# Mutations in a minibinder against a META domain-containing protein

The target was a META domain-containing protein from Lichenihabitantaceae. Its binding site lay mainly on β-strands, with contributions from loops and a helix.

Target sequence: MERAAAQIGAKVRKQEEKAPTPSGPVEQQFPFGATWILADLGGKSIGGDAPSFNLDDKLRAVGFGGCNTFSMSLYPIKEQKLAAGSIAMTRKTCGKEIDDTEHTMLVTLHSLPKWHLESNGDLTVSGVGGTLRFKRGL

Starting binder, 66 residues: SEKYTKEEFKKLVLEELKKKYPDISDEQLEKARKYLKEGPNFDSYDKEDIKAFLLFLIDRIFGEEQ

Computed backbone of the complex, before any changes:
Amino acid sequence: MERAAAQIGAKVRKQEEKAPTPSGPVEQQFPFGATWILADLGGKSIGGDAPSFNLDDKLRAVGFGGCNTFSMSLYPIKEQKLAAGSIAMTRKTCGKEIDDTEHTMLVTLHSLPKWHLESNGDLTVSGVGGTLRFKRGL
Amino acid sequence: SEKYTKEEFKKLVLEELKKKYPDISDEQLEKARKYLKEGPNFDSYDKEDIKAFLLFLIDRIFGEEQ
């Protein structure tokens, strides 16, 4: 599979050299191993064959964008952010609405987004494309 | 877009880590090697993968208690 995923102008935030400063509120731990199914994008409910991903503890994310299957390195880092490597994905097209949702999700994942585990078990991921809300797959 | 093998990726990540942190300890380097050994397993890697994994390593090595 070629890494022909949408080119993302995601900012890789460069960290200047600094000493660790371990003060502040308790950060959550990313819940590896679960499948996350996109339920909402920017307030719009997602139905049907919804996008999804699974991030394992080897930091490999594998998923479905609504049209294409994809894989990427996805790294939980401090401040509850996600750093992403290049996206490898299939090259199908599935119409404007599905393709736009796929593009927006992947661009957001690649934008150094912030994640948060909600009290109801949902995972939110917020970045340049807005807020992605995922439900845990059962 | 230049592509690297896993061995090339590991070497380049460690070189960049040592370049950014010339005073990095042997213990910190060993921690970095452990993360690289257990890191993502792709057919090939590019510069975006190196940048992303560097951010991860910096966070894990310097953002966690040593």

All structures and binding outcomes here were computed predictions, not laboratory measurements. Each variant was made from the baseline, meaning the best design up to that point, and all mutations were in the binder.

## 1. Asp49 to Tyr and Leu55 to Trp

Judged against the baseline, this variant's predicted hold on the target was looser. In helix 3, Asp49 had formed a salt bridge with target Arg3 and a hydrogen bond to the target Ser86 backbone, while Leu55 had rested against target Val12 and Ala83. The variant could not be placed reliably, and neither bulky replacement could be blamed alone.

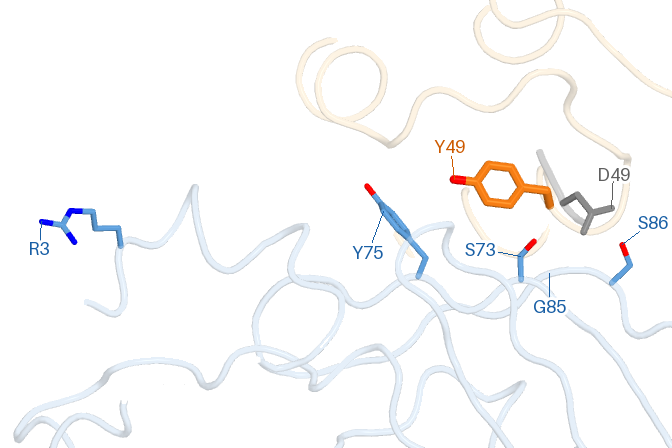
Asp49 (gray) to Tyr (orange), with target residues including Arg3 and Ser86 in blue. Dashes in these pictures mark polar contacts in a single prediction; the text follows the consensus of the predictions, so the two can differ.

## 2. Asn41 to Glu

Asn41 to Glu seemed to help predicted binding and was carried forward. Asn41, in the loop before helix 3, had made no lasting target contact, whereas Glu41 grazed target Arg60 in a shifted pose. Attraction between their opposite charges may have contributed, although no salt bridge was seen.

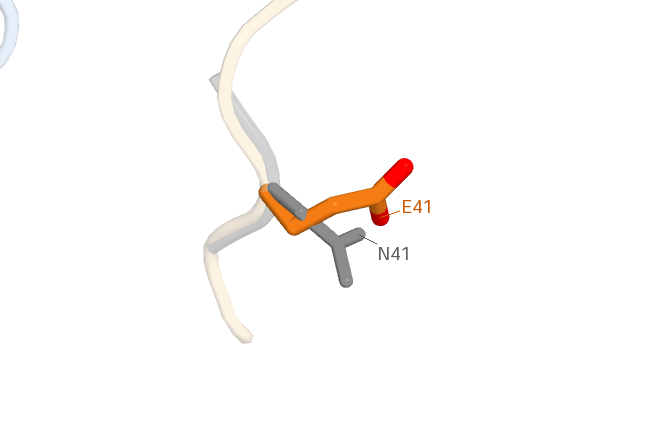
Asn41 to Glu, with no target residue near enough to be drawn.

## 3. Phe56 to Leu

Carrying Phe56 to Leu, the modelled complex appeared far less stable than the baseline. The ring had reached from helix 3 to target Leu59, Tyr75 and Ile77, and without it the binder's position became uncertain. Leucine, though hydrophobic, probably lacked the breadth to cover this patch.

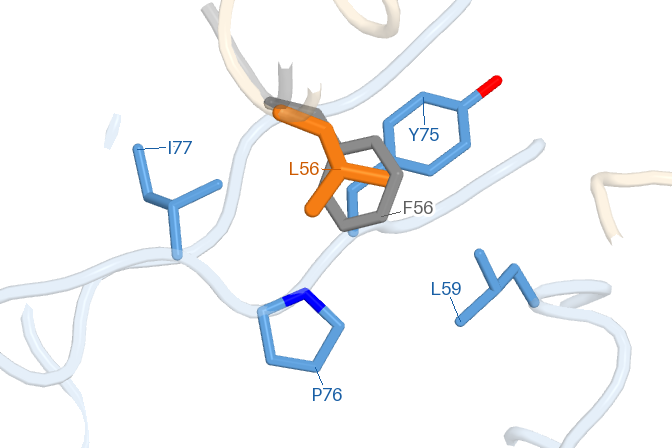
Phe56 to Leu, with target Leu59, Tyr75 and Ile77.

## 4. Lys51 to Asp and Asp59 to Gly

Once these helix 3 mutations were introduced, the predicted interaction weakened greatly, leaving no dependable binding mode. Lys51 had lacked a regular partner, but Asp59 had lain against target Ile77 and Lys78 and hydrogen-bonded to the latter's backbone. Glycine removes that side chain and tends to destabilize helices, although the charge reversal at position 51 may also have mattered.

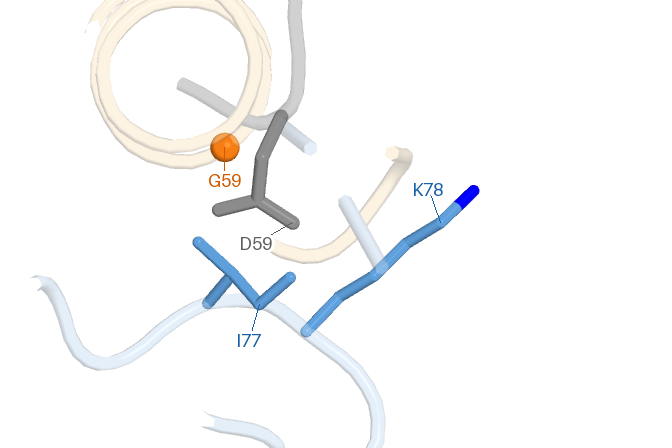
Asp59 to Gly, with target Ile77 and Lys78.

## 5. Pro40 to Asn and Arg60 to Glu

Relative to the baseline, this variant's computed grip was looser and its placement unclear. Loop residue Pro40 had nestled against target Leu59, Ser73 and Tyr75, and binder Arg60, in helix 3, had hydrogen-bonded to the target Pro76 backbone. Losing either the nonpolar ring or the hydrogen-bond donor could have been responsible.

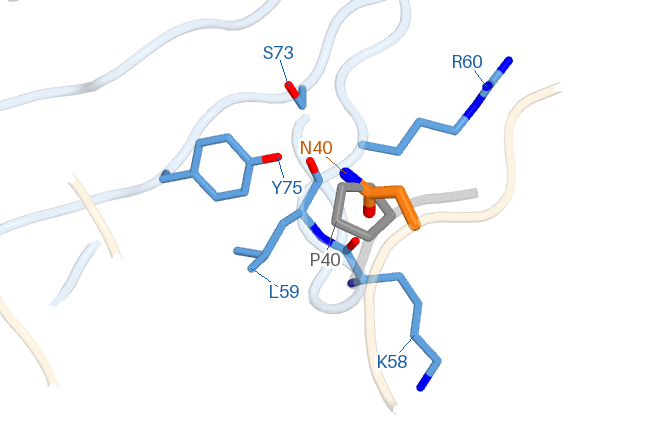
Pro40 to Asn, overlaid on the earlier pose, with target Leu59, Ser73 and Tyr75.

## 6. Ala52 to Asn

Ala52 to Asn seemed to hurt predicted binding severely. The alanine methyl group, on helix 3, had fitted against target Tyr75 and Ala84. No trustworthy arrangement emerged with asparagine, suggesting that this space could not accommodate a larger, polar side chain.

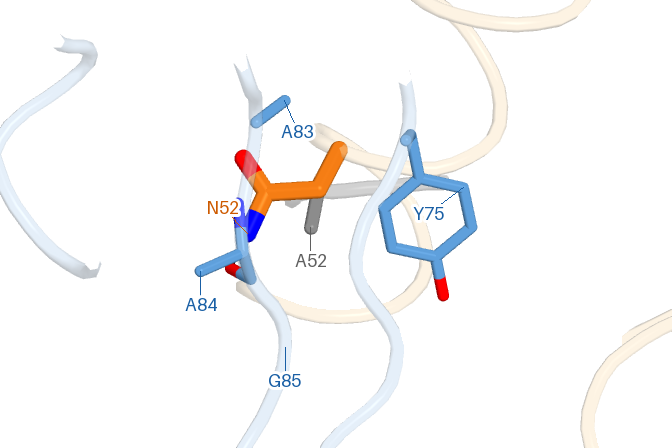
Ala52 to Asn, with target Tyr75, Ala83 and Ala84.

## 7. Glu38 to Asp and Glu64 to Gly

With both mutations, the modelled complex appeared more stable, and the pair entered the baseline. Neither position 38, in helix 2, nor position 64, in the terminal loop, engaged the target consistently before or after. The pose shifted, but the contacts did not explain the gain or single out either mutation.

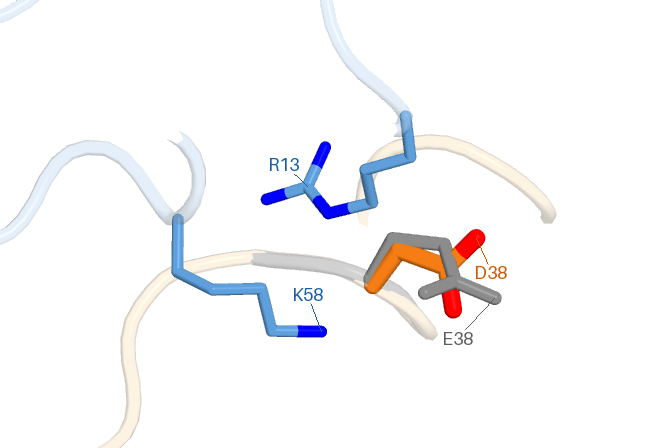
Glu38 to Asp, with the old binder overlaid on the new pose beside target Arg13 and Lys58.

## 8. Asp38 to Trp

Once Asp38 to Trp was introduced, the computed interaction weakened sharply. Like aspartate, tryptophan found no persistent partner on the target, yet the binder moved. Replacing a small acid with a large aromatic group may have acted indirectly.

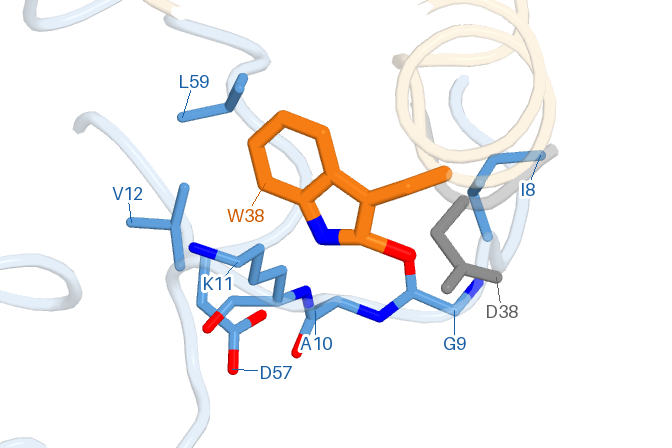
Asp38 to Trp, with target residues including Val12, Asp57 and Leu59.

## 9. Leu55 to Met and Phe56 to Met

Judged against the baseline, this variant's predicted hold was far looser. In an altered pose, Met55 kept leucine's contacts with target Ala83 and Leu112, while Met56 retained target Tyr75 but lost target Leu59. Together with variant 3, this suggested a need for a ring at position 56, although the effect of Met55 was not isolated.

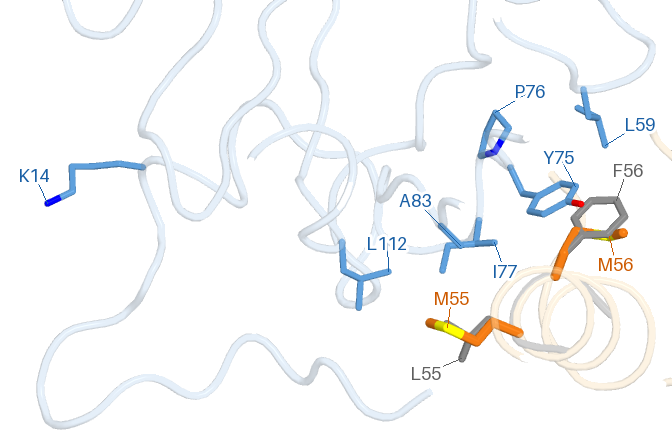
Leu55 to Met and Phe56 to Met, with target Leu59, Tyr75, Ala83 and Leu112.

## 10. Pro40 to Ser

Pro40 to Ser seemed very damaging to predicted binding. Proline's fit against target Leu59, Ser73 and Tyr75 gave way to a poorly defined complex. As may have happened with asparagine in variant 5, a polar residue probably sacrificed both nonpolar surface and loop rigidity.

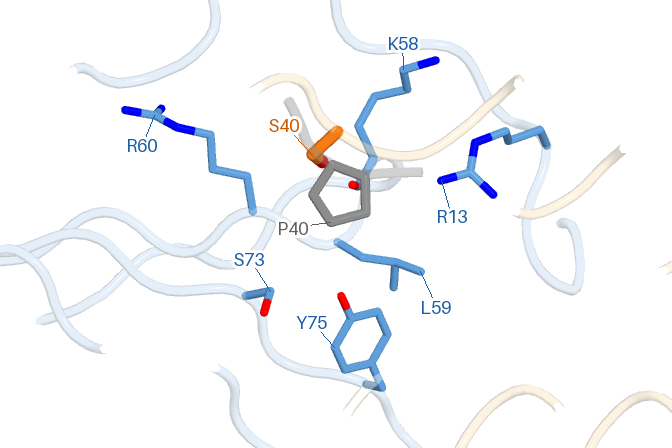
Pro40 to Ser, overlaid on the earlier pose, with target Leu59, Ser73 and Tyr75.

## 11. Phe56 to Tyr

Carrying Phe56 to Tyr, the modelled complex appeared more stable, and this variant became the baseline. Tyrosine preserved the aromatic contact with target Leu59 and Tyr75, while the pose changed and binder Arg60 lost its hydrogen bond to the target Pro76 backbone. The retained ring probably explained why tyrosine was tolerated, but no new hydroxyl bond accounted for the gain.

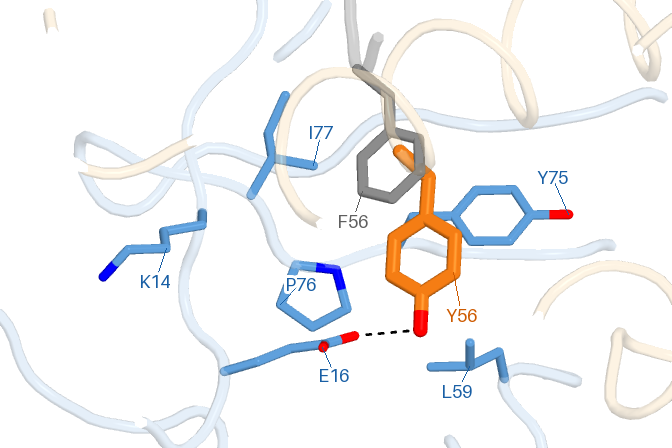
Phe56 to Tyr, with target Leu59, Tyr75 and Pro76.

## 12. Leu55 to Ile

Once Leu55 to Ile was introduced, the predicted interaction strengthened, and the mutation was kept. Both isomers contacted target Ala83. Because the binder repositioned, branching closer to the backbone may have allowed a better fit against the same partner.

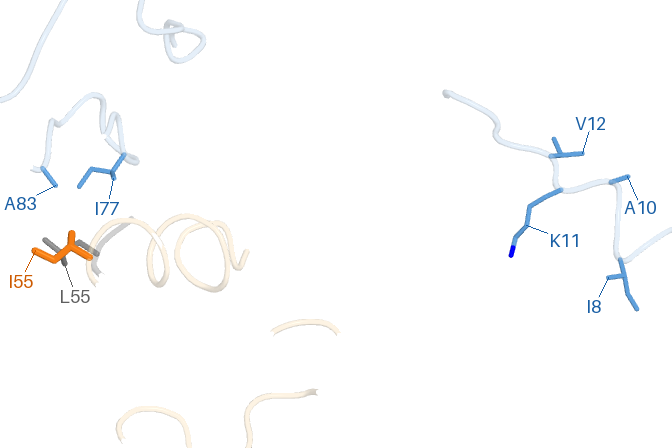
Leu55 to Ile, with target Val12, Ile77 and Ala83.

## 13. Asp49 to Gln

Compared with the baseline, this variant's computed hold was much looser. Asp49 had hydrogen-bonded to the target Ser86 backbone, whereas glutamine only brushed target Ser73, Gly85 and Ser86. A short carboxylate apparently suited this loop better than a longer, neutral side chain, consistent with variant 1.

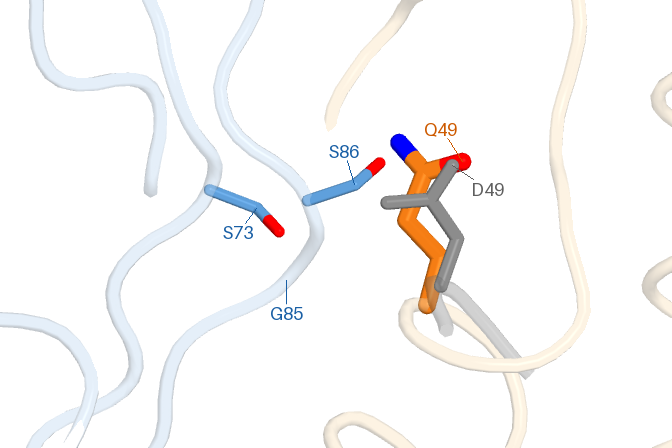
Asp49 to Gln, with target Ser73, Gly85 and Ser86.

## 14. Phe42 to Asp

Phe42 to Asp seemed to hurt predicted binding. The loop phenylalanine had covered target Arg60, Met72 and Ser73. Aspartate instead formed a salt bridge with that arginine, and binder Pro40 lost contact with target Leu59. The new charge pair apparently did not repay the lost packing.

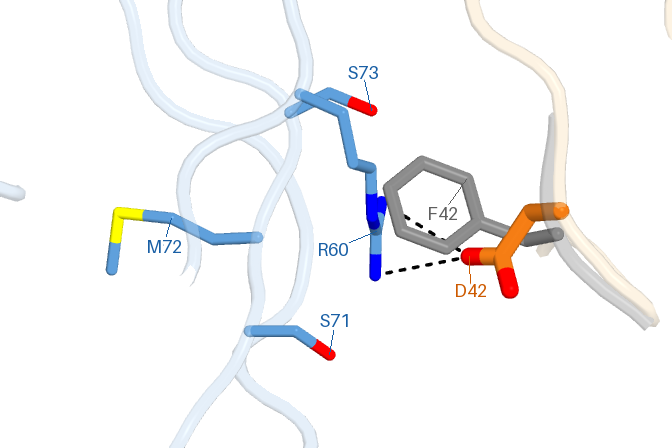
Phe42 to Asp, with target Arg60, Met72 and Ser73.

## 15. Asp59 to Gln

With Asp59 to Gln, the modelled complex appeared far less stable than the baseline. Glutamine still met target Ile77 and Lys78 and kept the backbone hydrogen bond, and binder Tyr56 even gained contact with target Ile77. The contacts therefore left the decline unexplained, though losing a negative charge near target Lys78 was one possible cause.

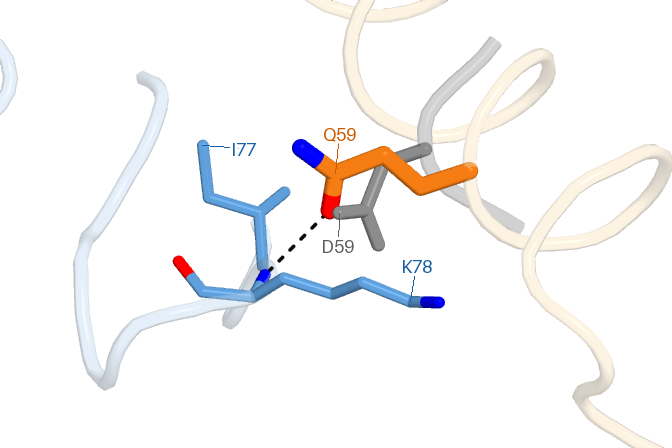
Asp59 to Gln, with target Ile77 and Lys78.

## 16. Arg60 to Gln

After Arg60 to Gln was introduced, the predicted interaction persisted essentially unaltered, and the baseline was retained. Binder Arg60 had already lost its hydrogen bond, and both side chains merely skimmed target Pro76, so there was probably little to lose.

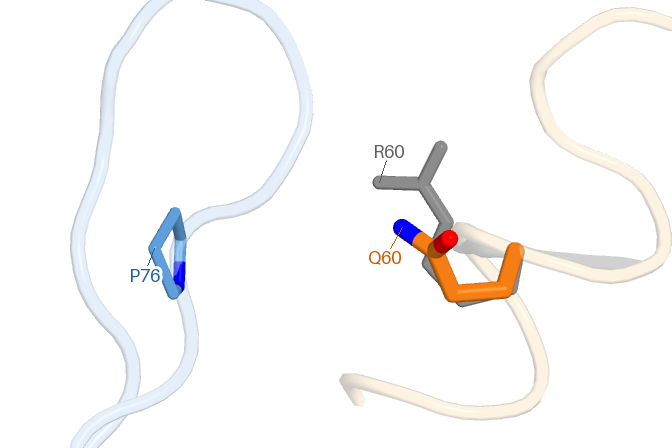
Binder Arg60 to Gln, with target Pro76.

## 17. Asp23 to Gly

Judged against the baseline, this variant's predicted hold was neither appreciably firmer nor looser, and it was not adopted. The pose shifted, but this loop position made no sustained target contact with either residue, which may explain its tolerance.

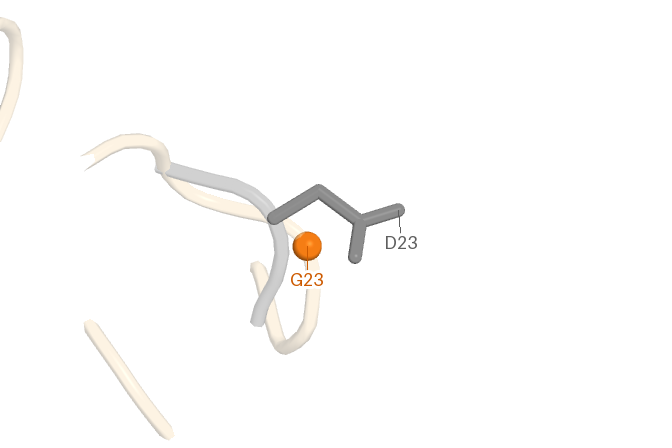
Asp23 to Gly, with no target residue near enough to be drawn.

## Final design and target preferences

The best design was variant 12, which combined Glu38 to Asp, Asn41 to Glu, Leu55 to Ile, Phe56 to Tyr and Glu64 to Gly. It was predicted to bind far better than the starting design, with a confidently modelled interface.

Final sequence: SEKYTKEEFKKLVLEELKKKYPDISDEQLEKARKYLKDGPEFDSYDKEDIKAFLIYLIDRIFGGEQ

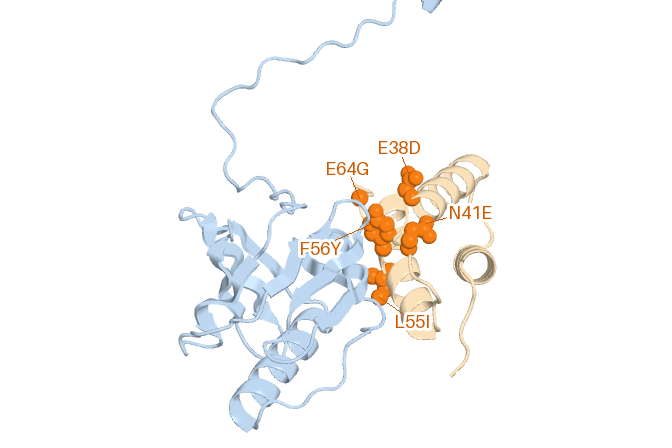
The final complex, with the target pale blue, the binder pale orange and the mutated side chains as orange spheres.

The predictions favored an interface built from helix 3 and the loop before it. In the loop, they preferred the rings of Pro40 and Phe42 against the target's strands, with Glu41 between them, its backbone hydrogen-bonded to target Arg60. On the helix, they favored a small Ala52, a β-branched Ile55 and an aromatic residue, preferably tyrosine, at position 56, together covering target Leu59, Tyr75, Ala83 and Ala84. Aspartates at binder positions 49 and 59 flanked this patch and bonded to the target backbone. Binder Asp46, Glu48 and Phe53 also made contact but were never varied.

The predictions argued against polar replacements at binder positions 40, 42 and 52, a nonaromatic side chain at 56, glutamine at 49 or 59, and tryptophan at 38. Within the hydrophobic patch, they favored conservative changes that adjusted shape while preserving the existing packing.